# Mutation trials on a minibinder for an archaeal AraC-type domain protein

The target was an AraC-type arabinose-binding/dimerisation domain-containing protein from Archaea.

Target sequence: MKNMKKLTVLDSIENSPGVETLEGKIGPLISGNKGSAHYIVMYPDQYCEPHTHPTESIIYTAKGEWVLNSGEKRYHMKEGSLFFMPPNIETGYEVPFTNPVTLLIIKFEGESDPEEFMKYLEGLKGRLSENEQKGEIFKISSLPMNHPARLFSEKIKLIEN

Starting binder: MRYEDLSRTDRIILDLAELLYRGASYFGSGFQIWVLAKREGLTPAEIRRLYALAQELRREARR

All structures and outcomes here were predicted by computation, and none was confirmed by experiment.

## Trial 1: L20E, I33L, R62W

Binder Leu20 rested against target Pro54, while Ile33 and Arg62 only grazed target Leu124 and Glu109, respectively. With L20E, I33L and R62W introduced, predicted affinity fell sharply.

Glu20 scarcely reached Pro54, Leu33 brushed target Tyr120, and Trp62 found no lasting partner. Backbone hydrogen bonds to target Tyr120 and Thr55 also disappeared. Placing a charge at a nonpolar contact may have contributed, though no mutation was isolated.

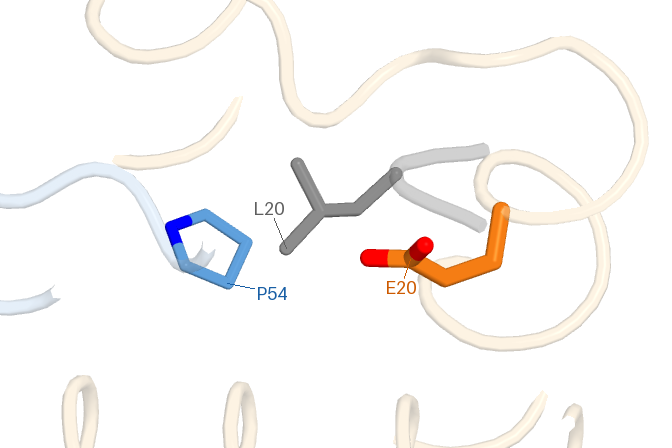
L20E near target Pro54, with the old binder laid onto the new pose (old side chain gray, new orange, target residues blue). In every panel, a dashed line is a polar contact in that particular model; only those that persist from model to model count as bonds in the text.

## Trial 2: G30L, F31W, L36F

In binder helix 2, Gly30 skimmed target His51, Thr52 and His53, Phe31 nestled among target Leu22, Glu23, Cys48, His51 and Phe138, and Leu36 met target Arg127 and Leu128. Given G30L, F31W and L36F, the model expected greatly diminished binding.

The variant could not be placed reliably. Enlarging all three residues probably overcrowded a closely fitted helix face.

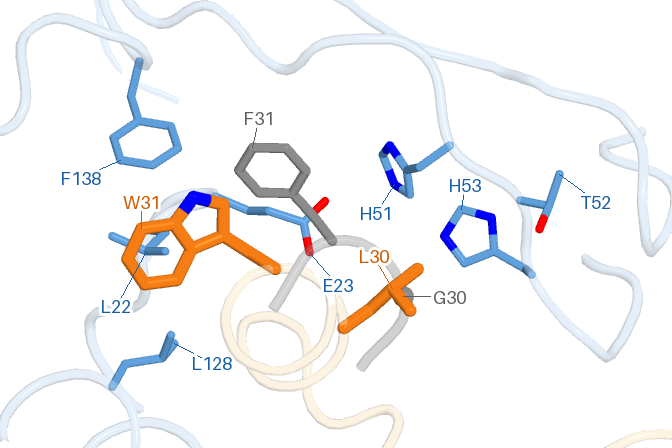
F31W and G30L laid onto the earlier pose, near target Leu22, His51, Thr52 and Phe138.

## Trial 3: S25F

Ser25, in the binder's loop, lightly touched target Ser36, His38, Lys107 and Glu109. With S25F, the binder was predicted to bind less avidly.

Phe25 leaned on target Pro54 and Thr55, but binder Ala24 lost its backbone hydrogen bond to Thr55, and Leu19 lost its packing against target Tyr120 and Leu124. Accommodating the ring apparently disturbed its neighbors.

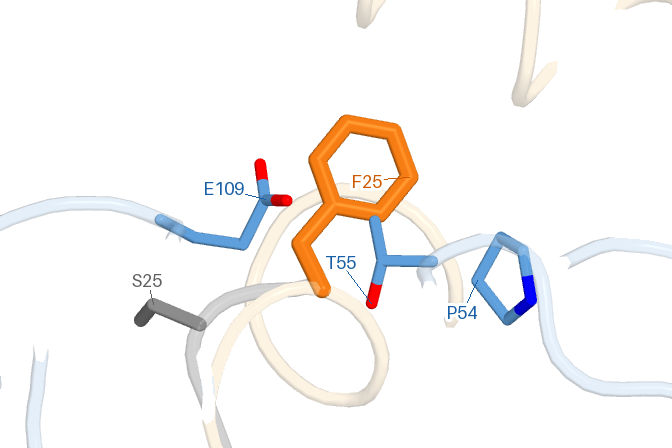
S25F beside target Pro54, Thr55 and Glu109.

## Trial 4: F31M, L36V, Q55N

Binder Phe31 filled the pocket around target His51 and Phe138, Leu36 met target Arg127 and Leu128, and Gln55 in helix 3 hydrogen-bonded to the backbone of target Pro54. The F31M, L36V, Q55N variant's computed affinity decreased greatly.

No trustworthy pose emerged. Removing a ring and shortening two side chains may have loosened several anchors at once.

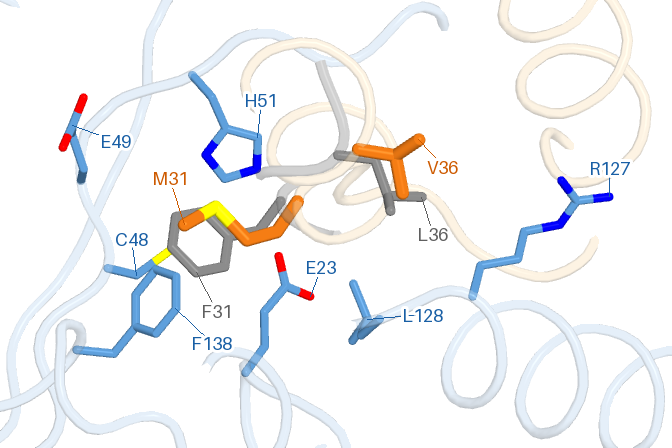
F31M and L36V near target Cys48, His51, Arg127, Leu128 and Phe138.

## Trial 5: R58S

Arg58, in binder helix 3, lay against target Thr55 and formed a salt bridge with target Glu109. For R58S, the predicted binding verdict was unfavorable.

Ser58 lost the bridge and hardly reached Thr55, although binder Ala54 gained contact with target Pro54. Serine was probably too short to span the gap.

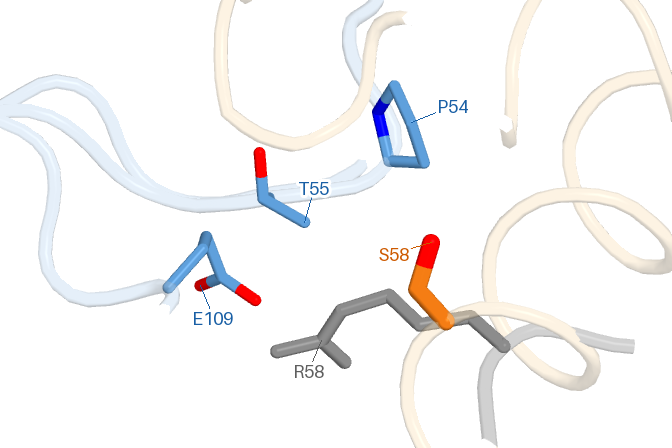
R58S near target Pro54, Thr55 and Glu109.

## Trial 6: F31L

The ring of binder Phe31 contacted target Leu22, Glu23, Cys48, His51 and Phe138. With F31L introduced, modelled affinity fell.

Leu31 kept Leu22, Glu23 and Phe138 but lost Cys48 and His51, and binder Val35 slipped off target Leu22. Hydrophobicity alone seemed insufficient, since the broad, flat ring had filled more of the pocket.

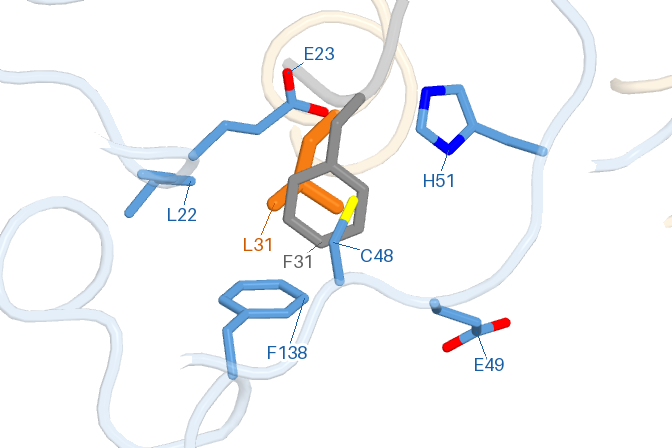
F31L among target Leu22, Glu23, Cys48, His51 and Phe138.

## Trial 7: S29A

Ser29, early in binder helix 2, sat against target Tyr120. Given S29A, the model expected improved binding, and the variant became the running best.

Ala29 kept that contact, while binder Ala24 gained packing with target Pro54 and binder Gln32 a hydrogen bond to target Glu23. Alanine favors helices and has no hydroxyl to desolvate, which may have helped this segment settle.

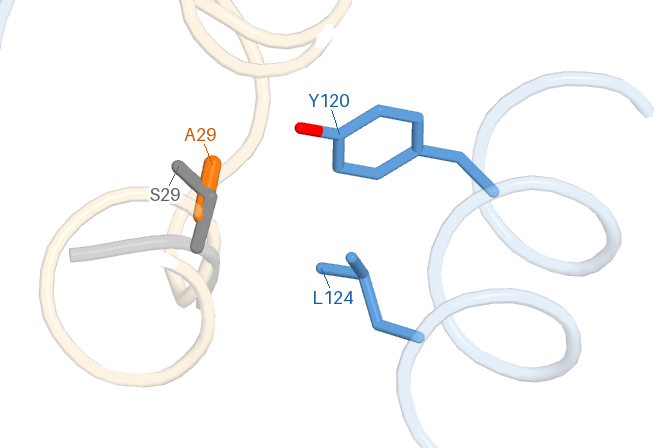
S29A beside target Tyr120 and Leu124.

## Trial 8: F27P

Phe27, in the binder's loop, contacted target Ile26, His38, Ile40 and Ile105, with a backbone hydrogen bond to His38. With F27P, the binder was predicted to bind more avidly, and the mutation joined S29A in the running best.

Pro27 gave up the hydrogen bond and fitted against target His38, Ile105, Lys107 and Phe117. Proline restricts the backbone, so it may have held the loop in a suitable shape while still supplying nonpolar surface.

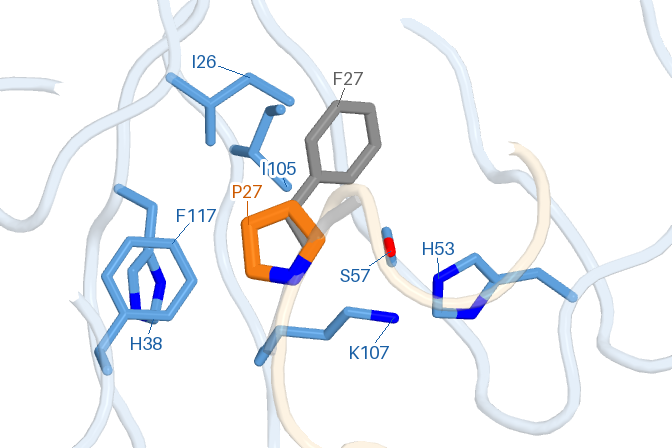
F27P among target Ile26, His38, Ile105, Lys107 and Phe117.

## Trial 9: Y26I, I33V, R58Y

Binder Tyr26 lay against target Phe117 and Tyr120, Ile33 met target Leu124, and Arg58 engaged target Thr55 and Glu109. The Y26I, I33V, R58Y variant's predicted affinity was roughly maintained, and the mutations were not kept.

Ile26 added target Leu121, Val33 made only faint contact, and Tyr58 covered Thr55 and Glu109 without a salt bridge. Gains and losses may have cancelled. Considered alongside R58S, this suggested that reach at position 58 might partly substitute for charge.

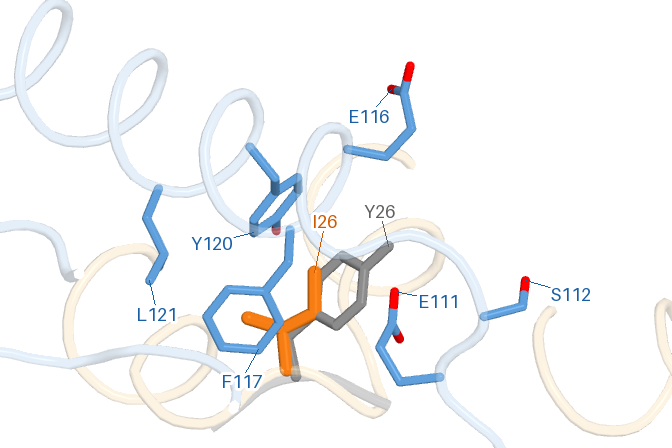
Y26I near target Phe117, Tyr120 and Leu121.

## Trial 10: L16Y, R22Y, Q32I

Binder Leu16 and Arg22 brushed target Arg127 and Tyr120, respectively, while Gln32 hydrogen-bonded to target Glu23 and lay along target Leu124 and Leu128. For L16Y, R22Y and Q32I, the computed binding verdict was strongly unfavorable.

Tyr16 stayed peripheral and Tyr22 settled against Tyr120. Ile32 retained the leucines but could not bond to Glu23, a plausible cost that this combination could not isolate.

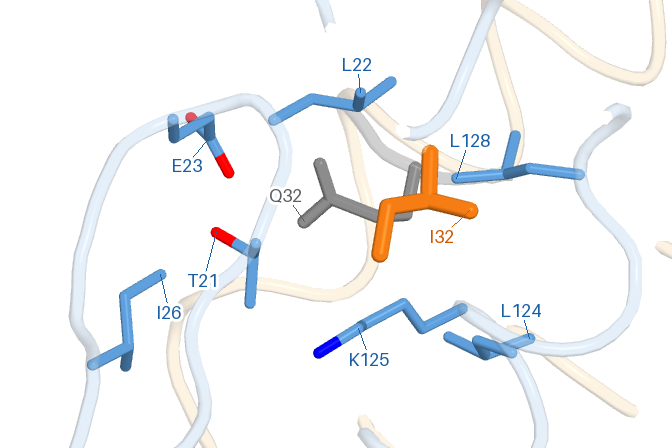
Q32I near target Glu23, Leu124 and Leu128.

## Trial 11: I33L, K38Q, Q55E

Binder Ile33 touched target Leu124, Lys38 paired with target Glu49, and Gln55 hydrogen-bonded to target Asn88 and the Pro54 backbone. With I33L, K38Q and Q55E introduced, predicted affinity fell steeply.

The binder's placement became uncertain. Gln38 lacks the charge for a salt bridge, and charged Glu55 cannot donate a hydrogen bond to a backbone carbonyl, so either could have contributed.

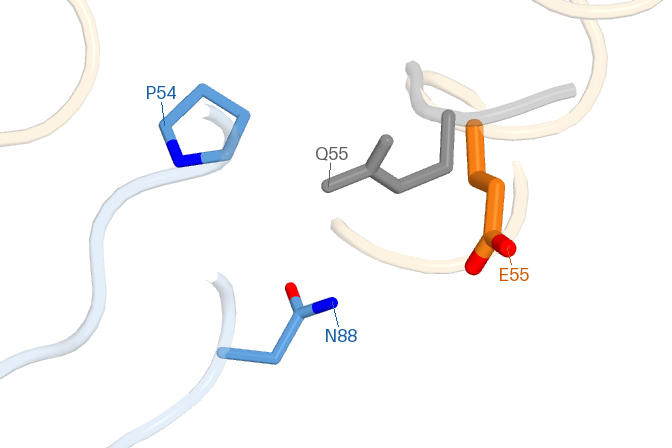
Q55E laid onto the earlier pose, near target Pro54 and Asn88.

## Trial 12: P27A

Binder Pro27 sat among target His38, Ile105, Lys107 and Phe117. Given P27A, the model expected much weaker binding.

The pose shifted, leaving Ala27 with only glancing contacts. Binder Gln32 lost its hydrogen bond to target Glu23, and binder Arg39 lost its hold on target Leu128. Alanine, offering neither proline's rigidity nor phenylalanine's bulk, probably failed to seat the loop.

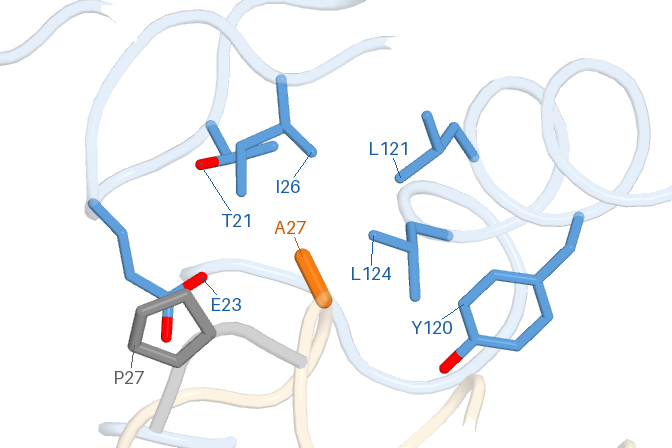
P27A near target Thr21, Glu23, Ile26 and Tyr120, with the old binder laid onto the new pose.

## Trial 13: L36F

Binder Leu36 contacted target Arg127, Leu128 and Asn131. With L36F, the binder was predicted to hold the target less tightly.

Phe36 exchanged Asn131 for target Leu124, and binder Arg39 moved its hydrogen bond from the backbone of target Leu128 to that of Ser129. The larger ring may have fitted awkwardly against this target helix.

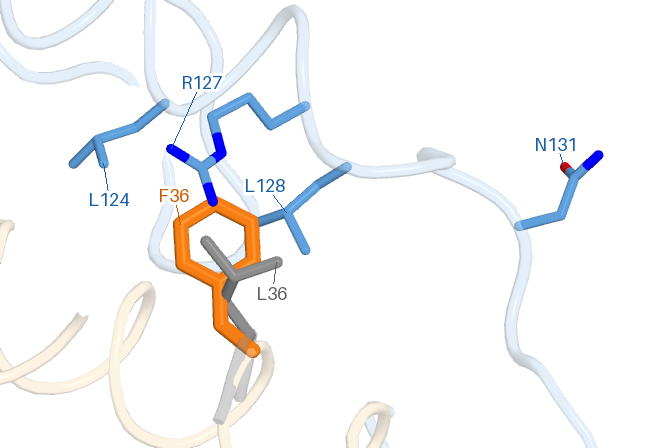
L36F beside target Leu124, Arg127, Leu128 and Asn131.

## Trial 14: K38L

Lys38, in binder helix 2, formed a salt bridge with target Glu49. The K38L variant's modelled affinity decreased sharply.

No dependable bound arrangement was found. Because this mutation stood alone, it suggested that the charge pair, which leucine cannot form, was an important anchor.

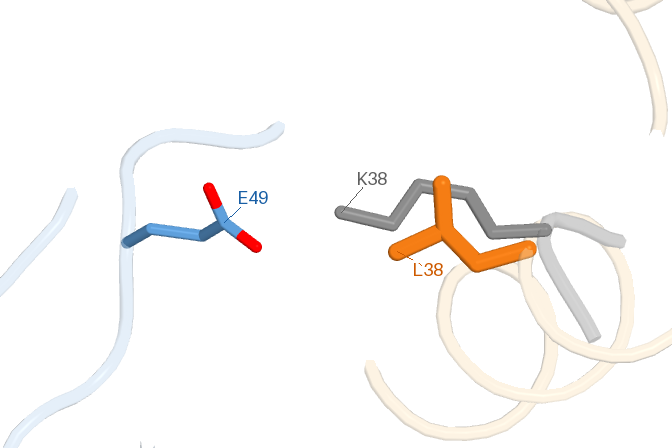
K38L laid onto the earlier pose, near target Glu49.

## Trial 15: R22N, S25A, V35T

Binder Arg22 grazed target Tyr120, Ser25 met target Glu109, and Val35 tucked against target Leu22, Leu128 and Phe138. For R22N, S25A and V35T, the predicted binding verdict was unfavorable.

Asn22 had no consistent partner, Ala25 scarcely reached Glu109, and Thr35 lost Phe138. A hydroxyl in that hydrophobic patch was a plausible penalty, though the other mutations may have shared the cost.

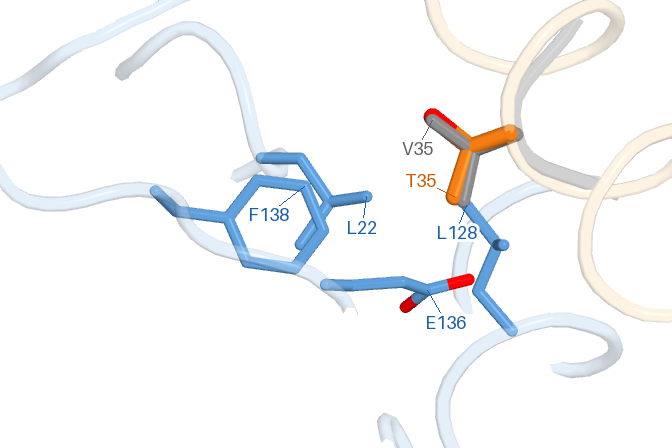
V35T among target Leu22, Leu128, Glu136 and Phe138.

## Trial 16: L19Q, P27E, Q55N

Binder Leu19 rested on target Tyr120 and Leu124, Pro27 met target His38, Ile105, Lys107 and Phe117, and Gln55 bonded to target Pro54 and Asn88. With L19Q, P27E and Q55N introduced, computed affinity fell substantially.

Gln19 and Glu27 gained hydrogen bonds to target Arg127 and Ser36, respectively. However, Glu27 lost Ile105 and Phe117, Asn55 kept only the bond to Pro54, and binder Leu20, Ala24 and Ser25 also lost interactions. The new polar bonds apparently did not repay the lost packing.

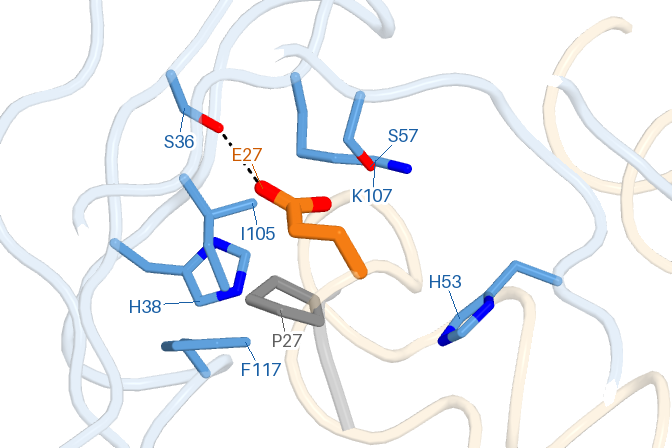
P27E among target Ser36, His38, Ile105, Lys107 and Phe117.

## Trial 17: A24L, W34Y, Y51F

Binder Ala24 touched target Pro54 and bonded through its backbone to target Thr55, Trp34 leaned on target His51, and Tyr51 met target Thr52. Given A24L, W34Y and Y51F, the model expected improved binding, and all three were carried forward.

With those contacts retained, Leu24 added packing against Thr55, Tyr34 contacted and hydrogen-bonded to target Glu49, and Phe51 reached Pro54. Fuller nonpolar coverage and the hydrogen bond could each have helped, but their effects were not separated.

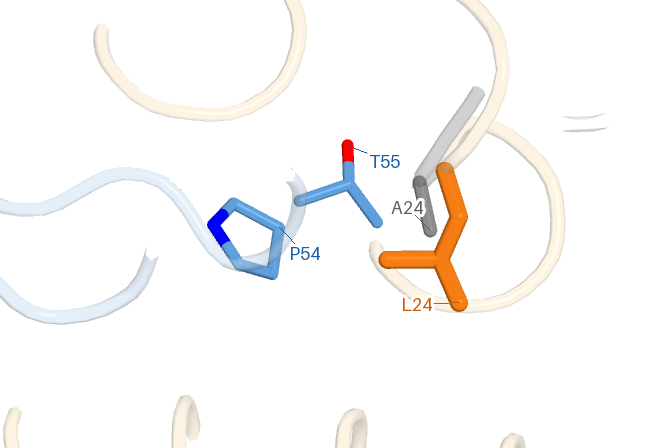
A24L beside target Pro54 and Thr55.

## The final design and what the predictions favor

The best design carried A24L, F27P, S29A, W34Y and Y51F. Its interface was modelled with confidence, and its predicted binding was far better than the starting binder's.

Final binder: MRYEDLSRTDRIILDLAELLYRGLSYPGAGFQIYVLAKREGLTPAEIRRLFALAQELRREARR

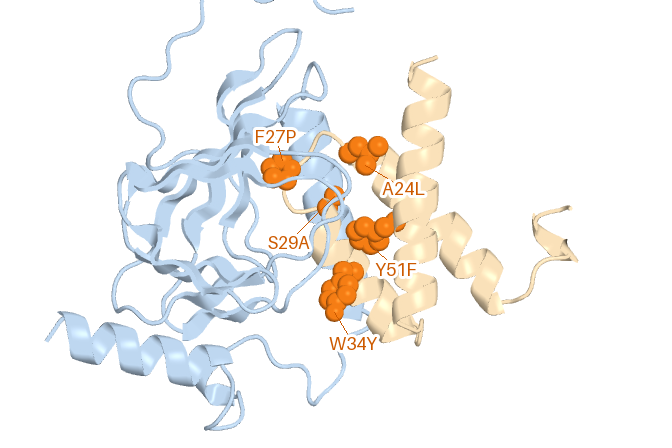
The final complex, with the target pale blue, the binder pale orange and side chains that differ from the start as orange spheres.

In binder helix 2, the predictions favor Phe31 in the pocket around target His51 and Phe138, Leu36 against target Arg127 and Leu128, positively charged Lys38 opposite target Glu49, and small, nonpolar Ala29 beside target Tyr120. Combined mutations suggest, less firmly, a hydrogen-bond donor at 32, tyrosine at 34 and a nonpolar side chain at 35.

In the binder's loop, they favor proline at 27 and serine over a bulky ring at 25. Around target Pro54 and Thr55, they favor a long side chain such as arginine at binder position 58 and, on evidence from combinations only, hydrophobic residues at 20, 24 and 51 with glutamine at 55.

They disfavor enlarging the close-fitting residues of helix 2, trimming position 31 to leucine or 27 to alanine, removing the charge at 38, and trading nonpolar packing for polar groups.